The binder described here, a nanobody (VHH), was modelled against the ribosomal processing cysteine protease Prp from Eubacteriales. The surface it came to cover consisted of one face of a helix, the neighbouring strands and a loop near the N-terminus.

Target sequence: MINVIIRKDKNGNYSDFSVSGHAGFAQAVNSDKDLVCASVSVLVINTINALEKLTDIGMKVDSDEKKGVIECKFSDIPNESEKVLVDAMVLGISSIESEYGTRFCRLRFEEV

Starting nanobody sequence: EVQLVESGGGLVQAGGSLRLSCVASGITISNSLLAWYRQPPGNERDWVATILKSSTKYADSVKGRFTVSRDNAKNTLYLQMNSLEPEDTATYYCWDNFRTIWGQGTLVTVSS

A model of the two together, with the target as the first chain:
Amino acid sequence: MINVIIRKDKNGNYSDFSVSGHAGFAQAVNSDKDLVCASVSVLVINTINALEKLTDIGMKVDSDEKKGVIECKFSDIPNESEKVLVDAMVLGISSIESEYGTRFCRLRFEEV
Amino acid sequence: EVQLVESGGGLVQAGGSLRLSCVASGITISNSLLAWYRQPPGNERDWVATILKSSTKYADSVKGRFTVSRDNAKNTLYLQMNSLEPEDTATYYCWDNFRTIWGQGTLVTVSS
Repeated sequence: MINVIIRKDKNGNYSDFSVSGHAGFAQAVNSDKDLVCASVSVLVINTINALEKLTDIGMKVDSDEKKGVIECKFSDIPNESEKVLVDAMVLGISSIESEYGTRFCRLRFEEV
Repeated sequence: EVQLVESGGGLVQAGGSLRLSCVASGITISNSLLAWYRQPPGNERDWVATILKSSTKYADSVKGRFTVSRDNAKNTLYLQMNSLEPEDTATYYCWDNFRTIWGQGTLVTVSS
């Protein structure tokens, strides 16, 4: 199961997000888990890359491939363009959760 | 035009219940990241609850007393507030994250 946590401040601005879970449980017969993990990973990595390459937001990205954890923390309040990029990631992950069920992907929100 | 319009606020005695509504027009809210916030008199706006699809999250101060829900057929977000306390007195706002729009607010006053 992939867990995605989106953290927001009191005004609704994105503060950080984290992605964790079992990304390497792969058997040829159980390809749905691999498909969900790959889909979430592409969304998250593309979003981080887009923020880094297309915007000037201050952010810190920490990853641990062995634990399957990616964390991204913003040092600035995202502007409109940066917010739209994160919104797109959240929308995509929400769609994956709906399509495959919460047994494979779970999206949660927290206040910081 | 895109609008969020809150209603259902009013004066209620401690221990009472209210149900707030937020009717959306010009957009479909079924896939949006929606939230309730409240602003107590003279204080900062505080997060209350968030909903995306069937996933919900609550501030600790309201957990177990408040329930956020959505009626897609009526394009309406709800906040059921039970066991109200004077500390719940605030102007309540609905928020659509993806569209970056606030409602106008509805005042809730809880008397002791």

Residues are numbered sequentially along each chain, without an antibody numbering scheme. Every structure, and every gain, loss or tie reported, was a computational estimate rather than a measurement. The starting design, which the model could not place reliably on the target, served as the first running best, and each mutation was made in the running best of the time.

## Trial 1: position 33

Mutating binder leucine 33, in CDR1, to tryptophan reduced predicted binding. The mutation put a large aromatic ring system in place of an aliphatic side chain, but neither design had a dependable pose, so no contact could account for the loss.

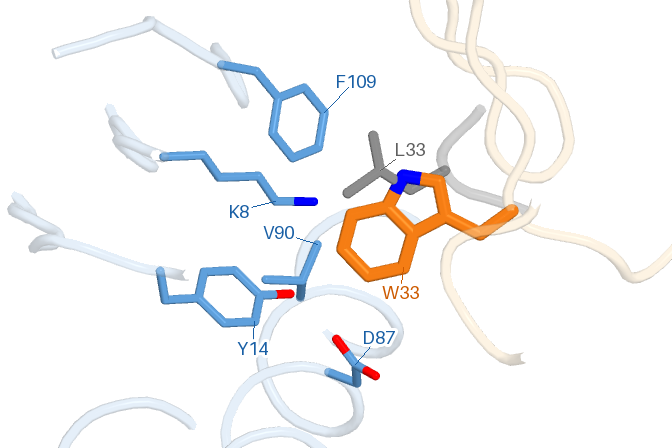
Leucine 33 to tryptophan near target Lys8, Tyr14 and Phe109, with the old side chain in gray, the new one in orange and target residues in blue. Here and below, any dashes link polar atoms that lie close in one sampled model; only those that persist from model to model count as bonds in the text.

## Trial 2: position 97

When asparagine 97 in CDR3 was changed to leucine, the variant was inferior by the score. Leucine is similar in size but lacks the amide that lets asparagine donate and accept hydrogen bonds. With the binder's position still uncertain, no lost partner could be identified.

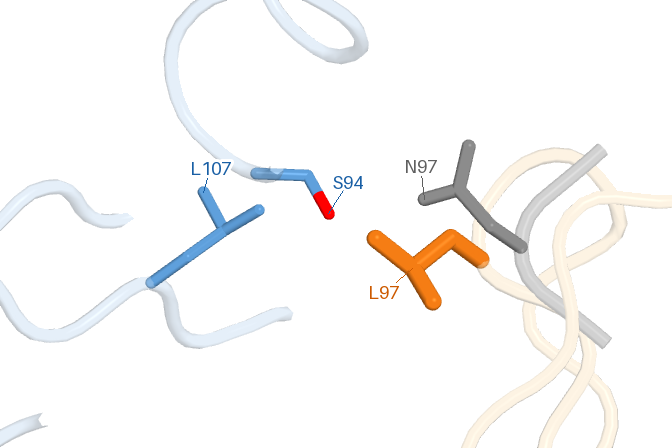
Asparagine 97 to leucine, with the old binder superposed on the new pose and target Ser94 and Leu107 drawn.

## Trial 3: position 97

Changing asparagine 97 to serine also left the binder less likely to bind, by the model. Both poses were again unreliable. Since a shorter polar residue had failed as well as a nonpolar one, the reach and geometry of the amide may have mattered. Asparagine was retained.

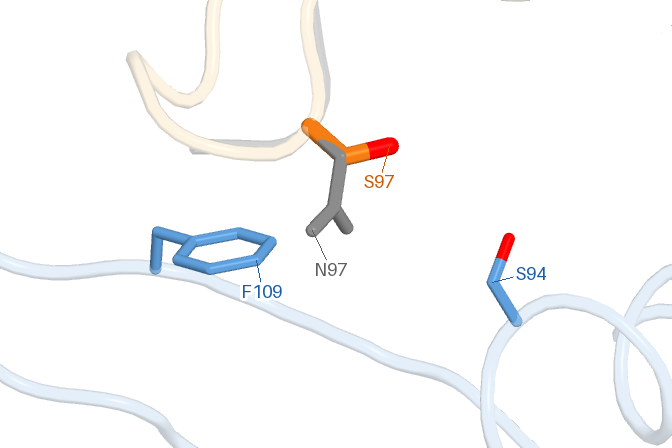
Asparagine 97 to serine, with the old binder superposed on the new pose and target Ser94 and Phe109 drawn.

## Trial 4: position 100

With threonine 100 in CDR3 mutated to serine, predicted binding was essentially unchanged. This conservative mutation removed a methyl group and preserved the hydroxyl. It did not settle the pose, and the running best kept its threonine.

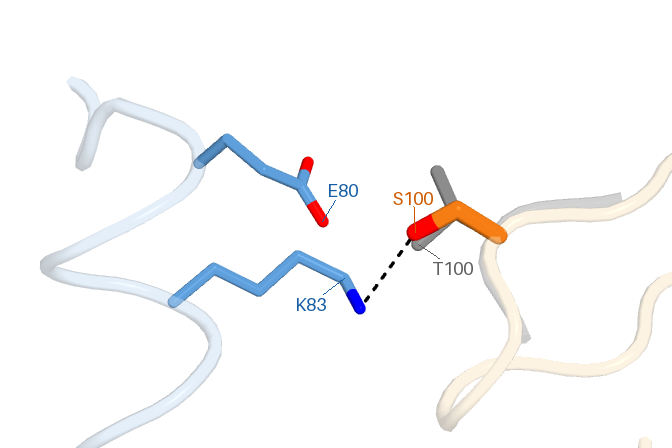
Threonine 100 to serine, shown with target Glu80 and Lys83.

## Trial 5: position 98

Mutation of phenylalanine 98 in CDR3 to tyrosine made the modelled interaction weaker. An added hydroxyl can be costly if it is buried without a partner, although the uncertain poses could not show whether that happened here.

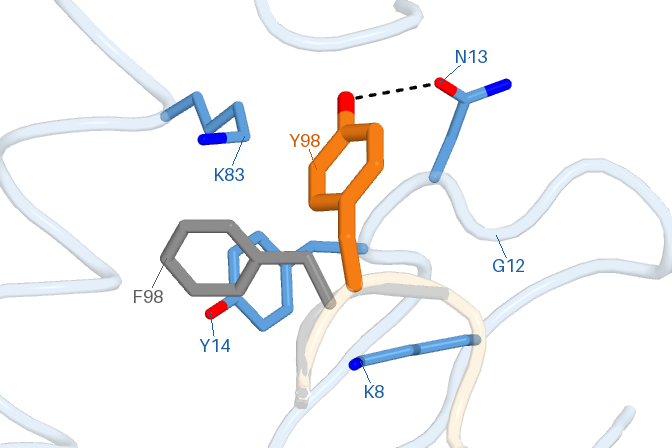
Phenylalanine 98 to tyrosine, with the old binder superposed on the new pose and target Lys8, Tyr14 and Lys83 drawn.

## Trial 6: position 52

Leucine 52 in CDR2 was shortened to valine, and the modelled interface deteriorated. Valine is also hydrophobic, but it branches closer to the backbone and reaches less far. No trustworthy contacts were available to explain the result.

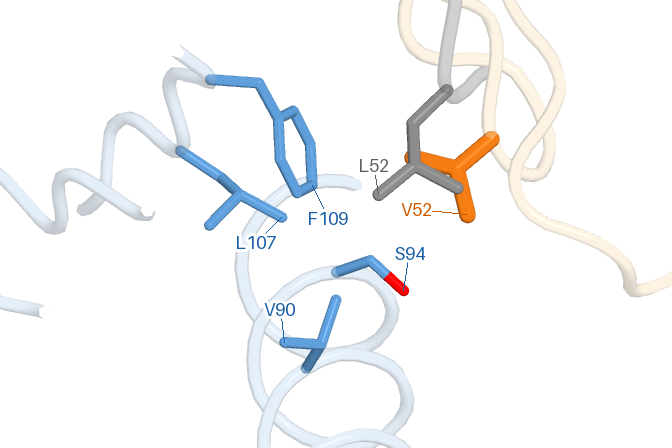
Leucine 52 to valine, shown with target Val90, Ser94, Leu107 and Phe109.

## Trial 7: position 52

Replacing leucine 52 with arginine gave a design that was inferior by the score, and its placement remained unresolved. Leucine had now outperformed both a smaller residue and a long, charged one, which suggested a preference for a nonpolar side chain of about its size.

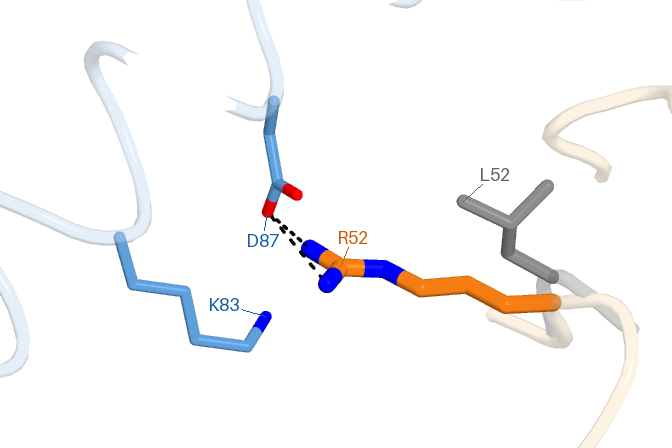
Leucine 52 to arginine, with the old binder superposed on the new pose and target Lys83 and Asp87 drawn.

## Trial 8: position 55

Serine 55 in CDR2 was mutated to histidine, which lowered predicted binding. A ring took the place of a small hydroxyl side chain, but without a credible pose the cause stayed open. The starting design remained the running best.

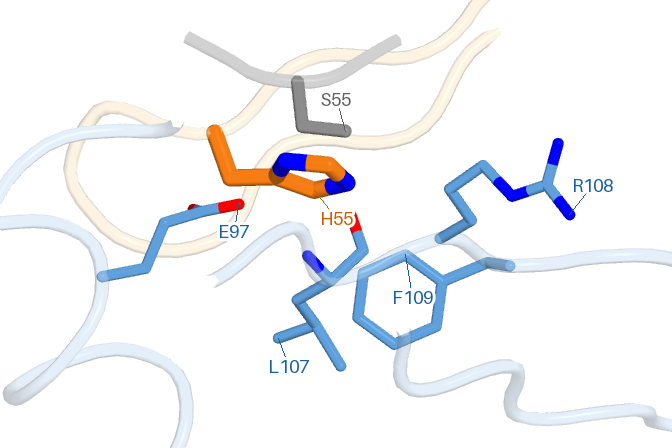
Serine 55 to histidine, shown with target Glu97, Leu107, Arg108 and Phe109.

## Trial 9: position 57

On mutation of lysine 57 in CDR2 to serine, the modelled interface improved greatly. For the first time, the model placed the binder with confidence. Ser57 donated or accepted a hydrogen bond at the backbone of target Phe109 and lay against that residue.

Phe109 belongs to a strand, and a short hydroxyl side chain can engage a strand's backbone at close range. The long, charged lysine may have obstructed this approach. The variant became the running best.

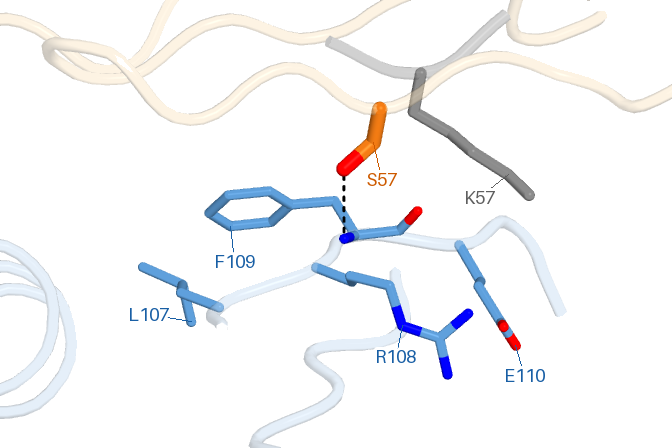
Lysine 57 to serine, shown with target Leu107, Arg108, Phe109 and Glu110.

## Trial 10: position 57

Changing the new serine 57 to phenylalanine made the binder far less likely to bind, by the model. The pose became unreliable again. Phenylalanine has no hydroxyl to offer the backbone of target Phe109 and, like lysine, is much larger than serine. The position therefore seemed to need a small, polar residue, and Ser57 was kept.

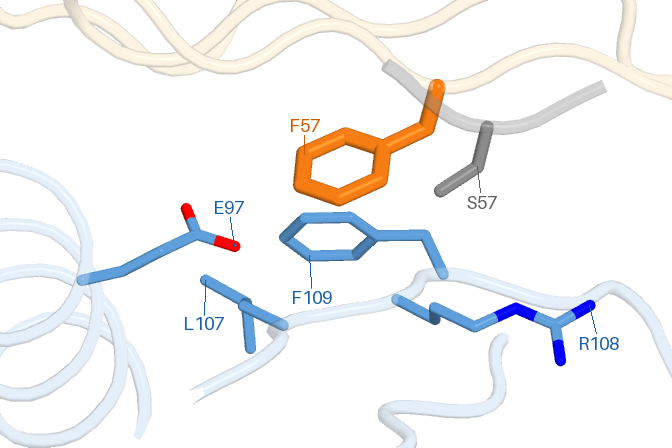
Serine 57 to phenylalanine, shown with target Glu97, Leu107, Arg108 and Phe109.

## Trial 11: position 53

Lysine 53 in CDR2 was mutated to glycine, and the modelled interaction got stronger. The lysine had formed a hydrogen bond with Ser95 of the target, whereas the glycine only grazed target Ser94 on the helix.

These contacts did not explain the gain. Glycine may have let the loop adopt a more suitable conformation, or removed the cost of confining a flexible, charged side chain. Gly53 was carried forward alongside Ser57.

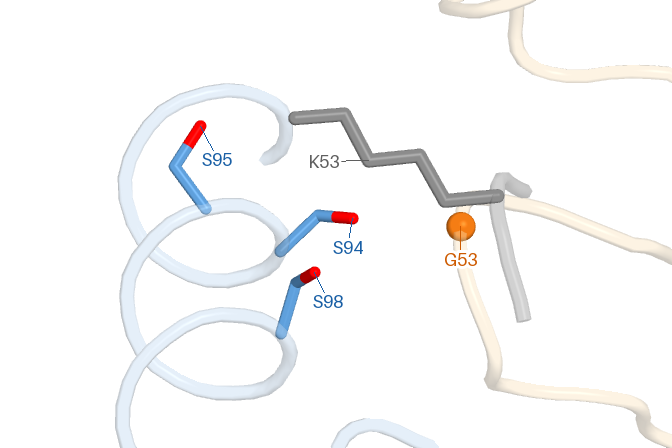
Lysine 53 to glycine, shown with target Ser94, Ser95 and Ser98.

## Trial 12: position 33

Predicted binding improved when leucine 33 was changed to glutamate. Leucine had rested against target Phe109. Glutamate preserved that contact and added a salt bridge to target Lys8, while binder Asn97 lost its hydrogen bond to the same lysine.

The methylene groups of glutamate can lie against an aromatic ring while its carboxylate pairs with a positive charge, and this probably outweighed the lost hydrogen bond. Glu33 joined Gly53 and Ser57 in the running best.

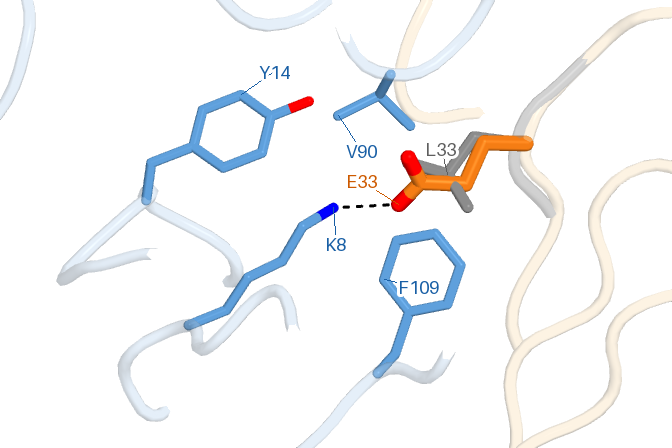
Leucine 33 to glutamate, shown with target Lys8, Tyr14, Val90 and Phe109.

## Trial 13: position 98

Mutating phenylalanine 98 to asparagine sharply reduced predicted binding. The phenylalanine had lain across Asp87 and Leu91 on the target helix, and without it the model could no longer place the binder reliably. A small amide presumably covered this patch poorly. Given the earlier result with tyrosine, the position appeared to favor a ring without a polar group.

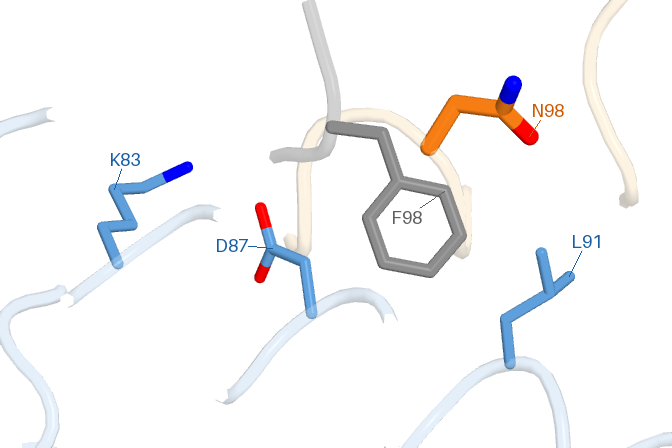
Phenylalanine 98 to asparagine, shown with target Lys83, Asp87 and Leu91.

## Trial 14: position 54

With serine 54 in CDR2 changed to lysine, the modelled interface deteriorated severely. Serine had been hydrogen bonded to target Glu97, and the variant had no dependable pose. Although lysine is opposite in charge to glutamate, it was probably too long for a spacing that suited a hydroxyl. Ser54 was retained.

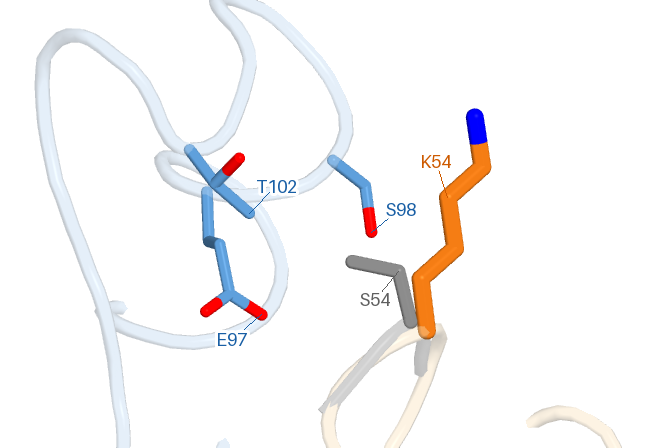
Serine 54 to lysine, with the variant superposed on the earlier design's pose and target Glu97, Ser98 and Thr102 drawn.

## Trial 15: position 33

Glutamate 33 was mutated to valine, and the modelled interaction became much weaker. Valine could not form the salt bridge to target Lys8, and the pose was no longer secure. Loss of charge was unlikely to be the whole reason, because leucine had supported a pose here. The shorter valine may also have fallen short of target Phe109.

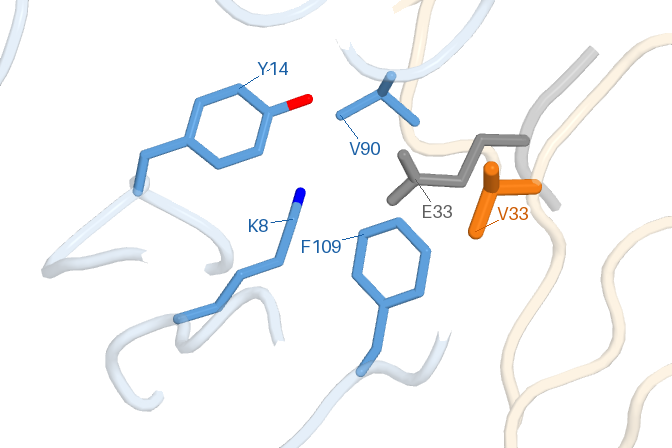
Glutamate 33 to valine, shown with target Lys8, Tyr14, Val90 and Phe109.

## Trial 16: position 33

Changing glutamate 33 to tryptophan produced a design that was far inferior by the score. The salt bridge was lost, although the ring made contact with target Lys8, Tyr14, Val90 and Phe109. Elsewhere, binder Ser55 gained a hydrogen bond to target Glu97, and the backbone of binder Phe98 gained one to target Lys83. Binder Asn97 regained its bond to target Lys8 but lost that to target Asp87.

Broader contact thus did not mean a better modelled interface. Tryptophan had also fared worse than leucine in trial 1, so its bulk may have disturbed the fit in addition to forfeiting the charge pair. Glu33 was kept.

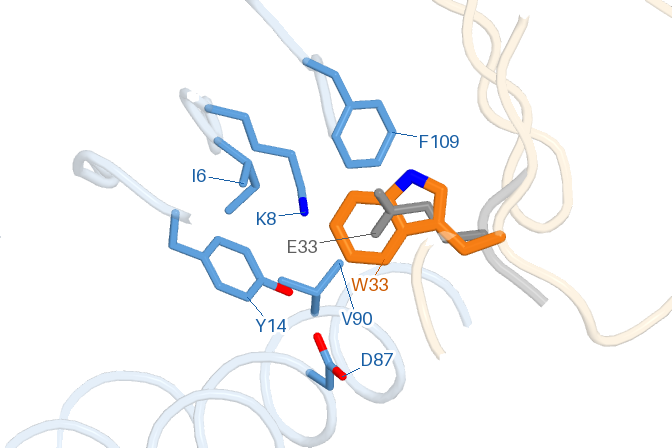
Glutamate 33 to tryptophan, shown with target Lys8, Tyr14, Asp87, Val90 and Phe109.

## Trial 17: position 54

Mutation of serine 54 to threonine left predicted binding about the same. Threonine maintained the hydrogen bond to target Glu97, and its methyl group brought no evident benefit. Read together with the lysine result, this suggested that a short side chain bearing a hydroxyl was the useful feature. The running best kept serine.

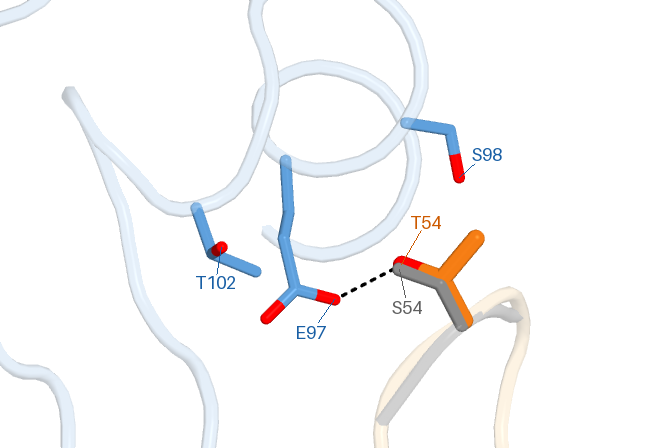
Serine 54 to threonine, shown with target Glu97, Ser98 and Thr102.

## The final design and the target's preferences

The best design overall was that of trial 12, which combined lysine 57 to serine, lysine 53 to glycine and leucine 33 to glutamate. Its predicted binding was far better than that of the starting design, and its interface was modelled with confidence.

Final nanobody sequence: EVQLVESGGGLVQAGGSLRLSCVASGITISNSELAWYRQPPGNERDWVATILGSSTSYADSVKGRFTVSRDNAKNTLYLQMNSLEPEDTATYYCWDNFRTIWGQGTLVTVSS

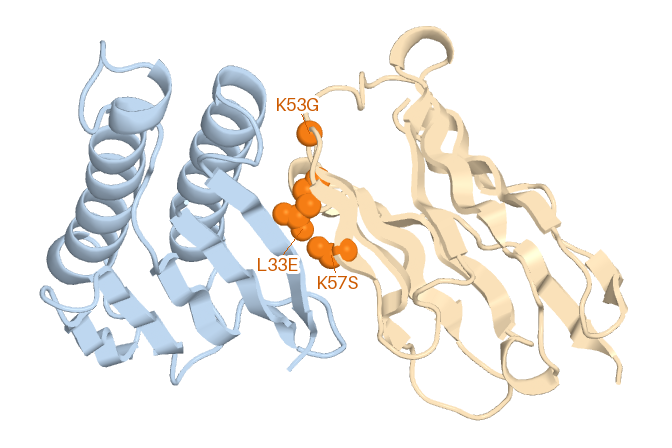
The whole final complex, with the target in pale blue, the binder in pale orange and the side chains that differ from the start as orange spheres.

The modelled interface centred on target Phe109, which was surrounded by binder Glu33, Trp47, Thr50, Leu52 and Ser57. Binder Ser55 and Ser57 formed hydrogen bonds to the target backbone at Leu107 and Phe109, respectively. In the framework, Trp47 also lay along target Glu110 and Glu111, and Asp46 formed a salt bridge with target Lys10, although neither these binder residues nor Thr50 were varied.

In CDR1 and CDR2, the predictions favored glutamate at position 33 to pair with target Lys8, and serines at 55 and 57 along the strand. They also favored leucine at 52 against target Ser94 and Phe109, glycine over lysine at 53, and serine or threonine at 54 facing target Glu97.

In CDR3, they favored phenylalanine at 98 over target Asp87 and Leu91. Asparagine was preferred at 97, where its side chain bonded to target Tyr14 and Asp87 and its backbone to target Lys83. The alternatives at 52, 55 and 97 were tested only before a reliable pose emerged, so those preferences were less certain.

The predictions argued against long or bulky side chains at positions 53, 54, 55 and 57, against valine or tryptophan at 33, and against polar groups at 98.